Designing a minibinder against a DUF2442 domain protein

The target was a DUF2442 domain-containing protein from Methylococcaceae, possibly one domain of a longer chain. Its binding site consisted of loops and neighbouring helices bearing acidic, aliphatic and aromatic side chains.

Target sequence: MILKITHIEHVQTYLLKLTFNNGTTGIVDVIQSLWGEVFEPLRNLELFNQFRLDPELGTIAWPNGADLAPEYLYQLMISGHSADCNTYSDET

Starting binder, 87 residues: QRIRRKIIKIKLKIREFLKKRNILPPGALIEQVSENKIRIEFEGPFLLIEGGKVYPKIADYDFISDINDEEEILKKVEEIVKEVLNQ

Predicted structure:
Amino acid sequence: MILKITHIEHVQTYLLKLTFNNGTTGIVDVIQSLWGEVFEPLRNLELFNQFRLDPELGTIAWPNGADLAPEYLYQLMISGHSADCNTYSDET
Amino acid sequence: QRIRRKIIKIKLKIREFLKKRNILPPGALIEQVSENKIRIEFEGPFLLIEGGKVYPKIADYDFISDINDEEEILKKVEEIVKEVLNQ
Repeated sequence: MILKITHIEHVQTYLLKLTFNNGTTGIVDVIQSLWGEVFEPLRNLELFNQFRLDPELGTIAWPNGADLAPEYLYQLMISGHSADCNTYSDET
Repeated sequence: QRIRRKIIKIKLKIREFLKKRNILPPGALIEQVSENKIRIEFEGPFLLIEGGKVYPKIADYDFISDINDEEEILKKVEEIVKEVLNQ
């Protein structure tokens, strides 16, 4: 099955609630993905907040041309859904 | 229009190529730099899946290729895979 994101909900900061076409949903913290020349600018929340679901790529994309692969995000969700380095699950 | 669709096709081919090798890139940024030339950029933490575990690997590579030469593009992607696996 080709994995796609079907819904994105912005929870807060860099936390996204993602729904995939296989019926799963979960929260992913993408901050660890935001480094390098393409992705580090997305640490600015004004740019980060401009994400959109791109139907041709089947995933989240930003105006600077960056995207995150659905399979990558799914792996973050199941292996480390905010839990791997997760002091931020305690902020509320 | 045809260039944009070719870029999307190439992005999806690269994604599938890497997935077959248990490597999940964050994404590939592809920019047209001239009529038939594109720059392909791989940045960020790739995830290597090995033995049911996930290992982050660092990638910061780019190259220019002819948009119509998918064989050359995938060959260069394969060289990047070798470097990622040797980290």

The binder's first helix lay along target E56, L57, D67, A69 and E71. The following loop met target F39 and Y72, while the strands covered target W35, E37, V38 and Q75. All structures and binding effects described here were predicted by computation, not measured in a laboratory. Each mutant was compared with the template, the best design up to that point, and every swap was made in the binder.

1. Swapping I to K at position 58, in the fourth strand, left predicted binding unchanged. The isoleucine had rested against target W35, whereas the lysine found no stable partner, and binder I49 lost touch with target Q75. Neither contact seemed essential, and the starting design remained the template.

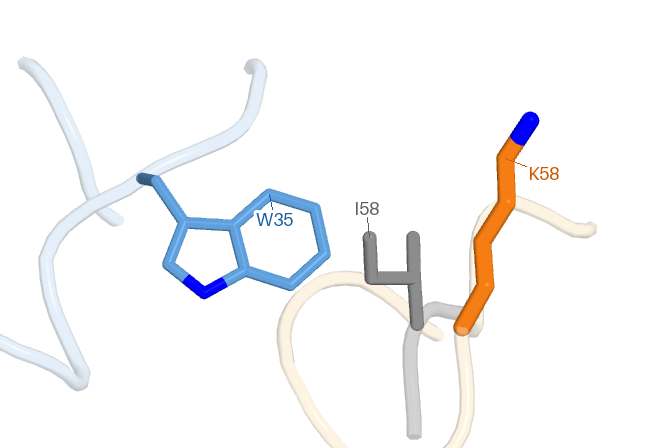
I to K at position 58 beside target W35, with the old side chain gray, the new one orange and target residues blue. Dashes in these pictures mark polar contacts in a single prediction; the description keeps to bonds found in a majority of the models.

2. R to Y at position 15, in the first helix, was predicted to be damaging. The arginine had hydrogen-bonded to the backbone of target L57 and lain against target A69. The mutant could not be placed on the target with confidence, so the tyrosine's contacts were unknown.

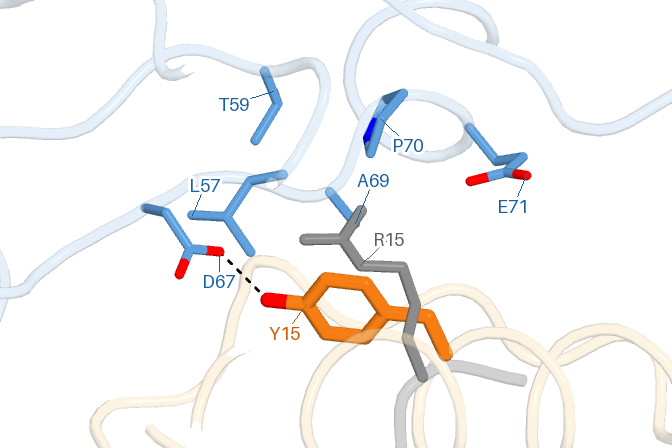
R to Y at position 15, with target L57, D67, A69 and E71.

3. A mutant combining R to Y at position 15, L to K at position 29 and I to K at position 58 scored below the template. Y15 kept target A69 but hydrogen-bonded to target D67 instead of L57. In the first strand, K29 retained the leucine's contact with target V38 but not G65, while K58 still touched target W35. The tyrosine was a plausible cause, having scored poorly alone, though K29 may have contributed.

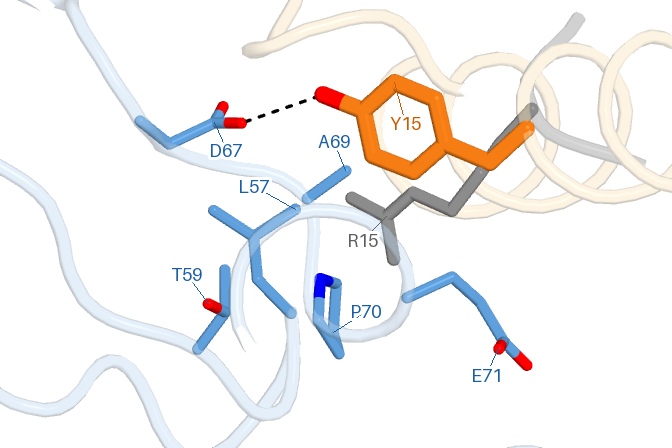
R to Y at position 15, near target L57, D67 and A69.

4. With L to D at position 47, in the third strand, the binder was predicted to bind more weakly. The leucine had nestled against target Y72, Q75 and L76. The aspartate only grazed Y72, and binder P26 lost target F39. A short, charged side chain probably made a poor cover for this largely nonpolar patch.

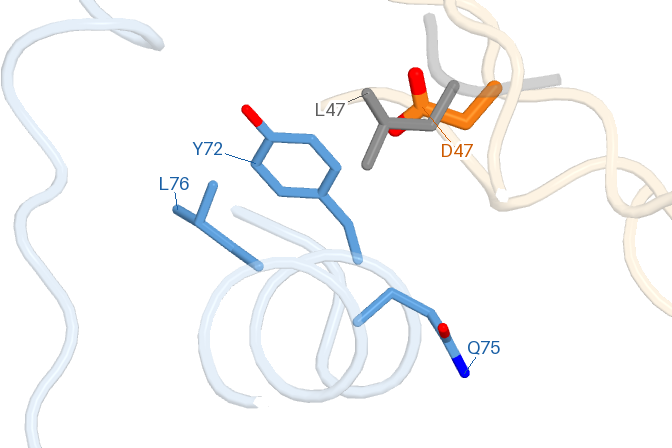
L to D at position 47, with target Y72, Q75 and L76.

5. Three swaps together, F to L at position 42, P to K at position 45 and D to E at position 60, improved predicted binding. Positions 42 and 60 had no lasting target contact before or after. In the third strand, K45 kept the proline's contact with target W35, gave up S33 and made a hydrogen bond involving backbone with target Y72. Binder I49 lost target Q75. No swap could be credited alone, and all three entered the template.

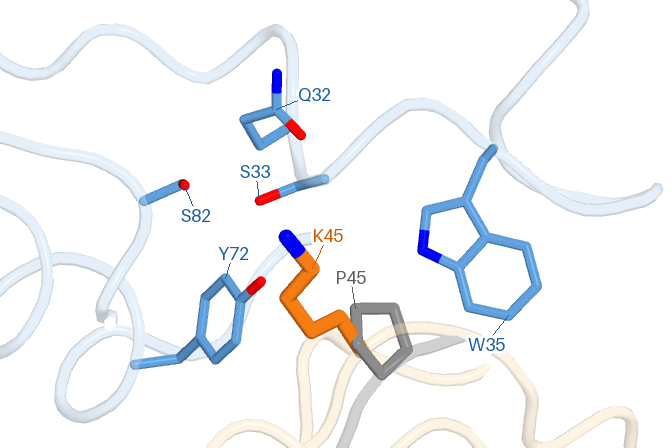
P to K at position 45, among target Q32, S33, W35 and Y72.

6. L to Y at position 29 was predicted to be advantageous and was carried forward. Both side chains lay against target V38 and G65, so the broad ring may simply have covered that surface better. Binder E43 also no longer sat close to the like-charged target E37, possibly easing repulsion, although binder P26 lost target F39.

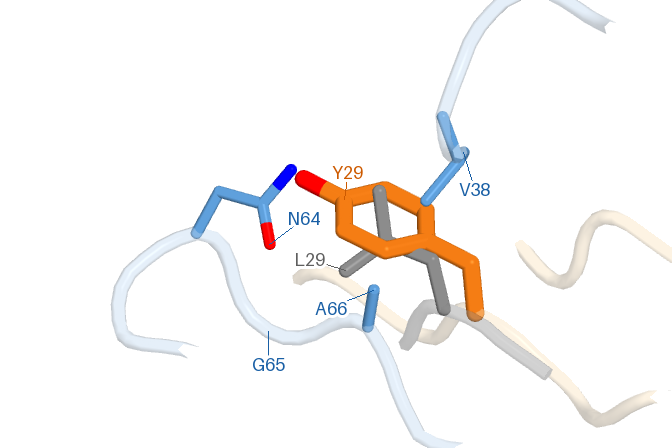
L to Y at position 29, beside target V38 and G65.

7. The mutant with L to D at position 24, K to R at position 45 and I to F at position 58 scored far below the template. D24, in the loop, still touched target E71, now pairing acid with acid, and F58 stayed on target W35. Where K45 had only brushed the target in this template, R45 hydrogen-bonded to the backbone of target S33 and W35 and lay against W35, F39 and Y72. However, the binder shifted: its R15 left target A69, and its P26 lost target Y72 and the backbone hydrogen bond to A69. These losses probably outweighed the gains, but no single swap could be blamed.

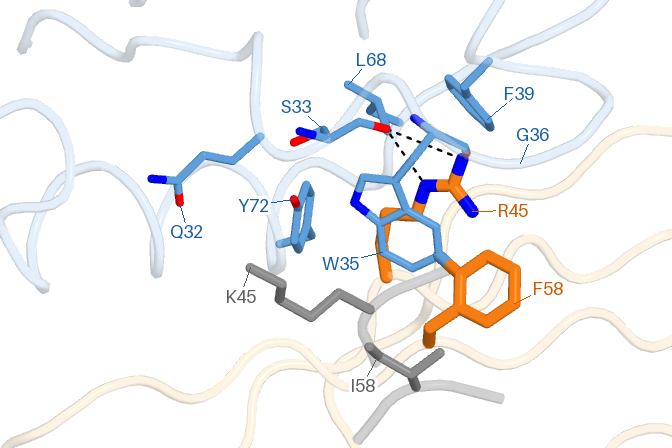
K to R at position 45 and I to F at position 58, near target S33, W35, F39 and Y72.

8. R to Y at position 15, made in the updated template, greatly reduced predicted binding. Here the arginine had bonded to the backbone of target L57 and touched A69 and P70. The mutant had no reliable placement, suggesting that the accepted swaps could not compensate for losing it.

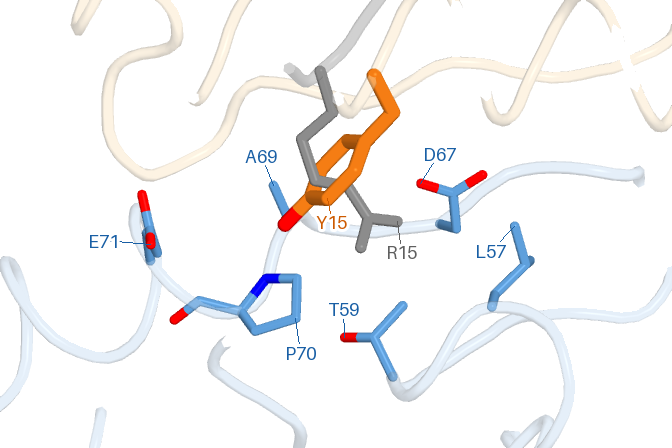
R to Y at position 15, laid onto the earlier design's pose, with target L57, A69 and P70.

9. R to V at position 15 was predicted to be severely damaging. Again, no trustworthy binding arrangement emerged. Valine is small and has no side-chain hydrogen-bond donor, so tyrosine's bulk was unlikely to be the whole problem. The site seemed to need arginine's reach and polar tip.

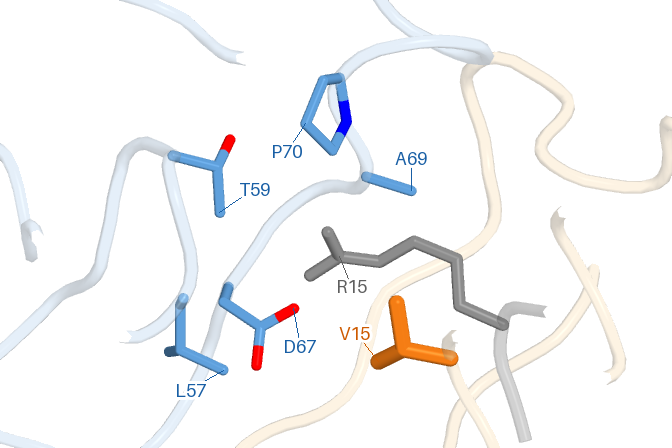
R to V at position 15, laid onto the earlier design's pose, with target L57, D67 and A69.

10. After E to K at position 41, in the second strand, the binder was predicted to bind more tightly. The glutamate had sat near target E37, like charge against like, whereas the lysine lay against E37 and formed a salt bridge. Turning repulsion into attraction likely explained the gain, even though binder D62 now approached the same acid. K41 joined the template.

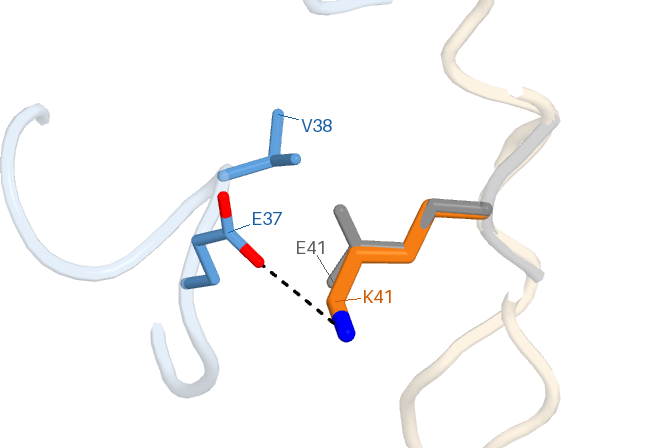
E to K at position 41, with target E37 and V38.

11. Together, I to V at position 8, E to I at position 50 and I to K at position 58 scored level with the template. In the first helix, V8 preserved the isoleucine's contacts with target E56 and L57. Position 50 made no persistent contact either way, and K58 let go of target W35, again at no apparent cost. None was carried forward.

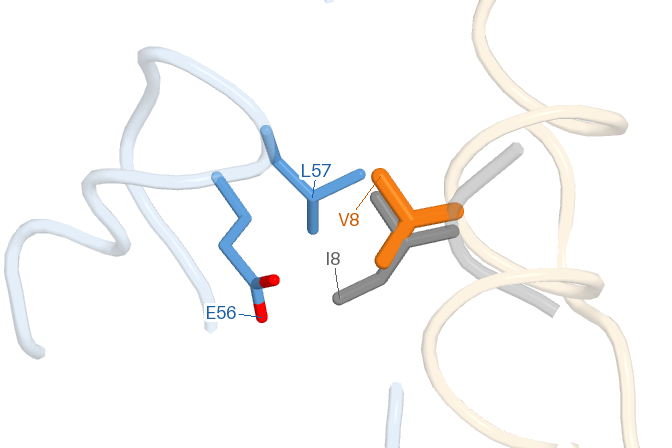
I to V at position 8, beside target E56 and L57.

12. On its own, I to V at position 8 was predicted to be tolerated. The valine touched target E56 and L57 as before, so isoleucine's extra carbon appeared to add little. The template kept I8.

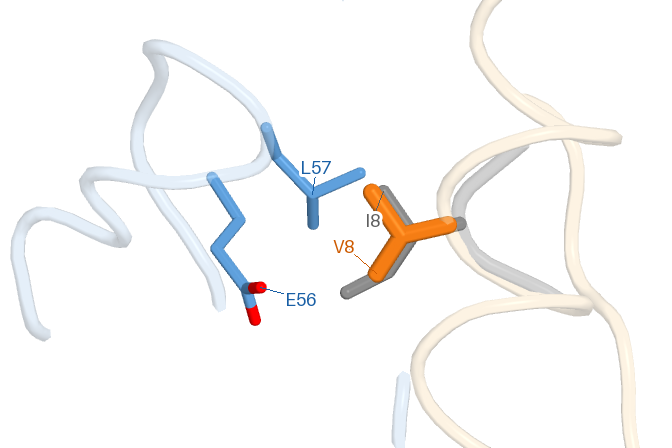
I to V at position 8 as a single swap, with target E56 and L57.

13. Combining R to L at position 15, R to Y at position 39 and E to F at position 43 sharply reduced predicted binding. L15 touched only target A69, losing the L57 hydrogen bond, the P70 contact and the salt bridge to D67 that arginine made in this template. In the second strand, Y39 gave up a salt bridge to target E37. F43 lay against target V38 and F39, replacing the glutamate's hydrogen bonds to the backbone of E37 and V38. Nonpolar contact apparently could not replace these polar links, though their separate costs were unresolved.

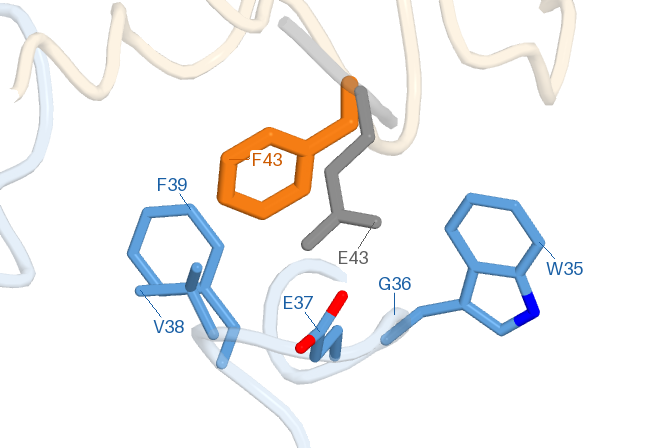
E to F at position 43, with target G36, E37, V38 and F39.

14. R to Y at position 15, in the template containing K41, scored below that template. The tyrosine hydrogen-bonded to target D67 and touched A69, but lacked the arginine's salt bridge and its contacts with target L57 and P70. Binder V54 also lost target Y88. A neutral hydroxyl seemed only a partial substitute for arginine's charged tip.

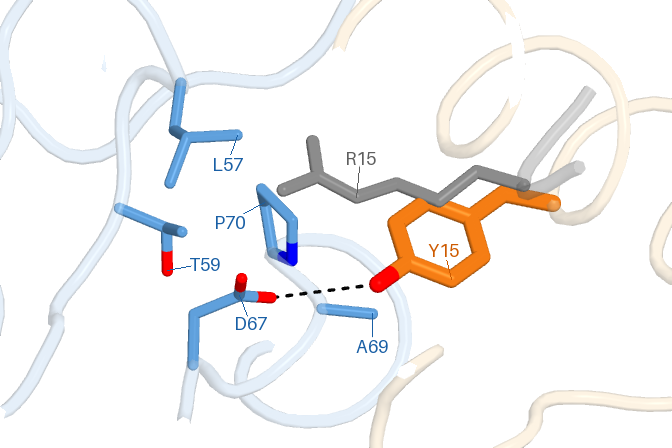
R to Y at position 15, with target L57, D67, A69 and P70.

15. Y to K at position 29 was predicted to weaken binding. The lysine kept target V38 and G65 and added a hydrogen bond to the backbone of target N64, while binder K11, K41 and E43 gained contacts. The contacts therefore did not explain the decline; perhaps a flexible chain covered this surface less well than a ring.

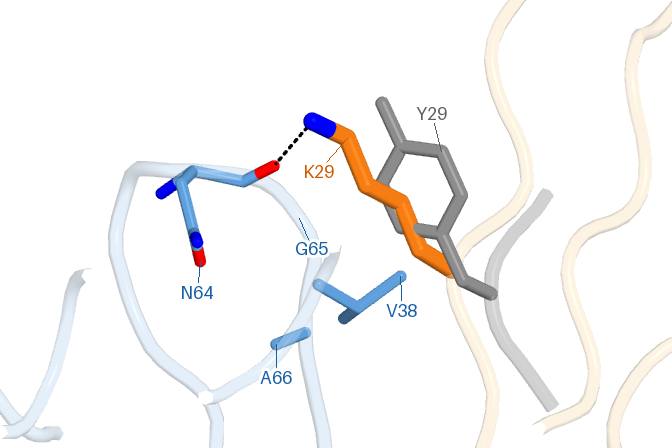
Y to K at position 29, near target V38, N64 and G65.

16. P to I at position 26, in the loop, was predicted to be highly damaging. The isoleucine preserved the backbone hydrogen bond to target A69 and the contact with Y72, and also reached target W35, F39 and L68. Nothing in those contacts accounted for the drop. Proline restricts its backbone and may have held the loop in a suitable shape.

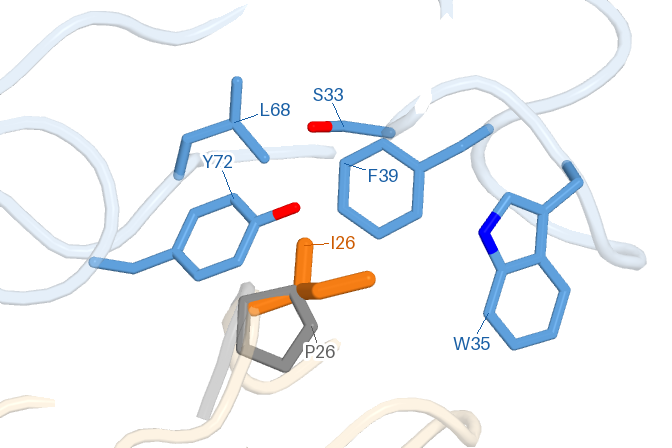
P to I at position 26, among target W35, F39, L68 and Y72.

17. With I to K at position 8, Y to D at position 29 and K to N at position 53, the mutant was predicted to bind much more weakly. K8 kept its packing and formed salt bridges with target D54 and E56, but binder R4 lost its own bridge to D54. D29 touched target V38 but not G65, and N53 lost the lysine's faint contact with target N86, T87 and Y88. Binder E43 also lost its hydrogen bond to target V38, and binder V54 left target Y88. Removing the ring at position 29 plausibly contributed, but the swaps were not separated.

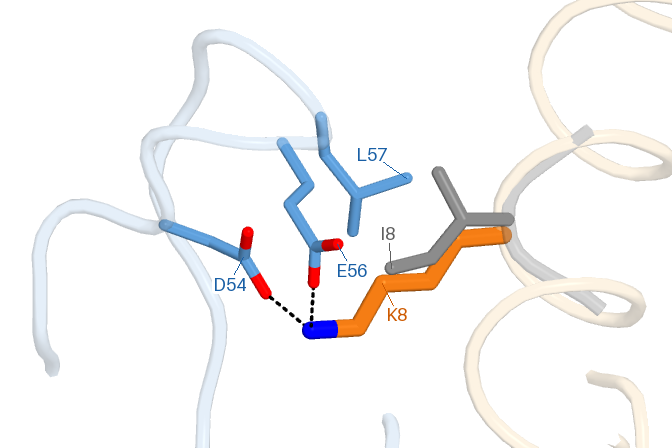
I to K at position 8, with target D54, E56 and L57.

The best design overall was mutant 10, which scored far above the starting binder and had a confidently predicted interface. It carried L to Y at position 29, E to K at position 41, F to L at position 42, P to K at position 45 and D to E at position 60.

Final binder: QRIRRKIIKIKLKIREFLKKRNILPPGAYIEQVSENKIRIKLEGKFLLIEGGKVYPKIAEYDFISDINDEEEILKKVEEIVKEVLNQ

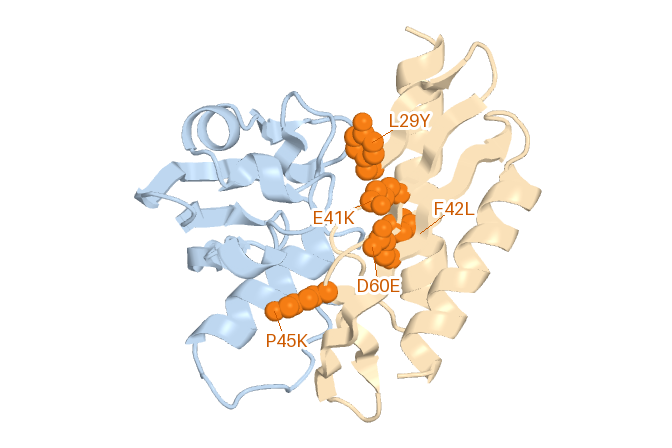
The final complex, with the target pale blue, the binder pale orange and side chains that differ from the start as orange spheres.

The predictions favored positive charge facing this target's acids. Binder R15, bridging target D67 and bonding to the L57 backbone, was the clearest requirement, and lysine was preferred over glutamate at position 41, opposite target E37. Binder R4, K11, K19 and R39 supplied further salt bridges, and E43 bonded to the target's backbone, though none of these was tested alone.

Elsewhere, the predictions favored proline at position 26, tyrosine at position 29 over target V38 and G65, and nonpolar leucine at position 47 against target Y72 and Q75. Position 8 accepted isoleucine or valine, and position 58 tolerated lysine. The swaps to avoid were those replacing R15 or P26, or putting an acid at position 41 or 47 or lysine at position 29, even when the new side chain offered extra contacts.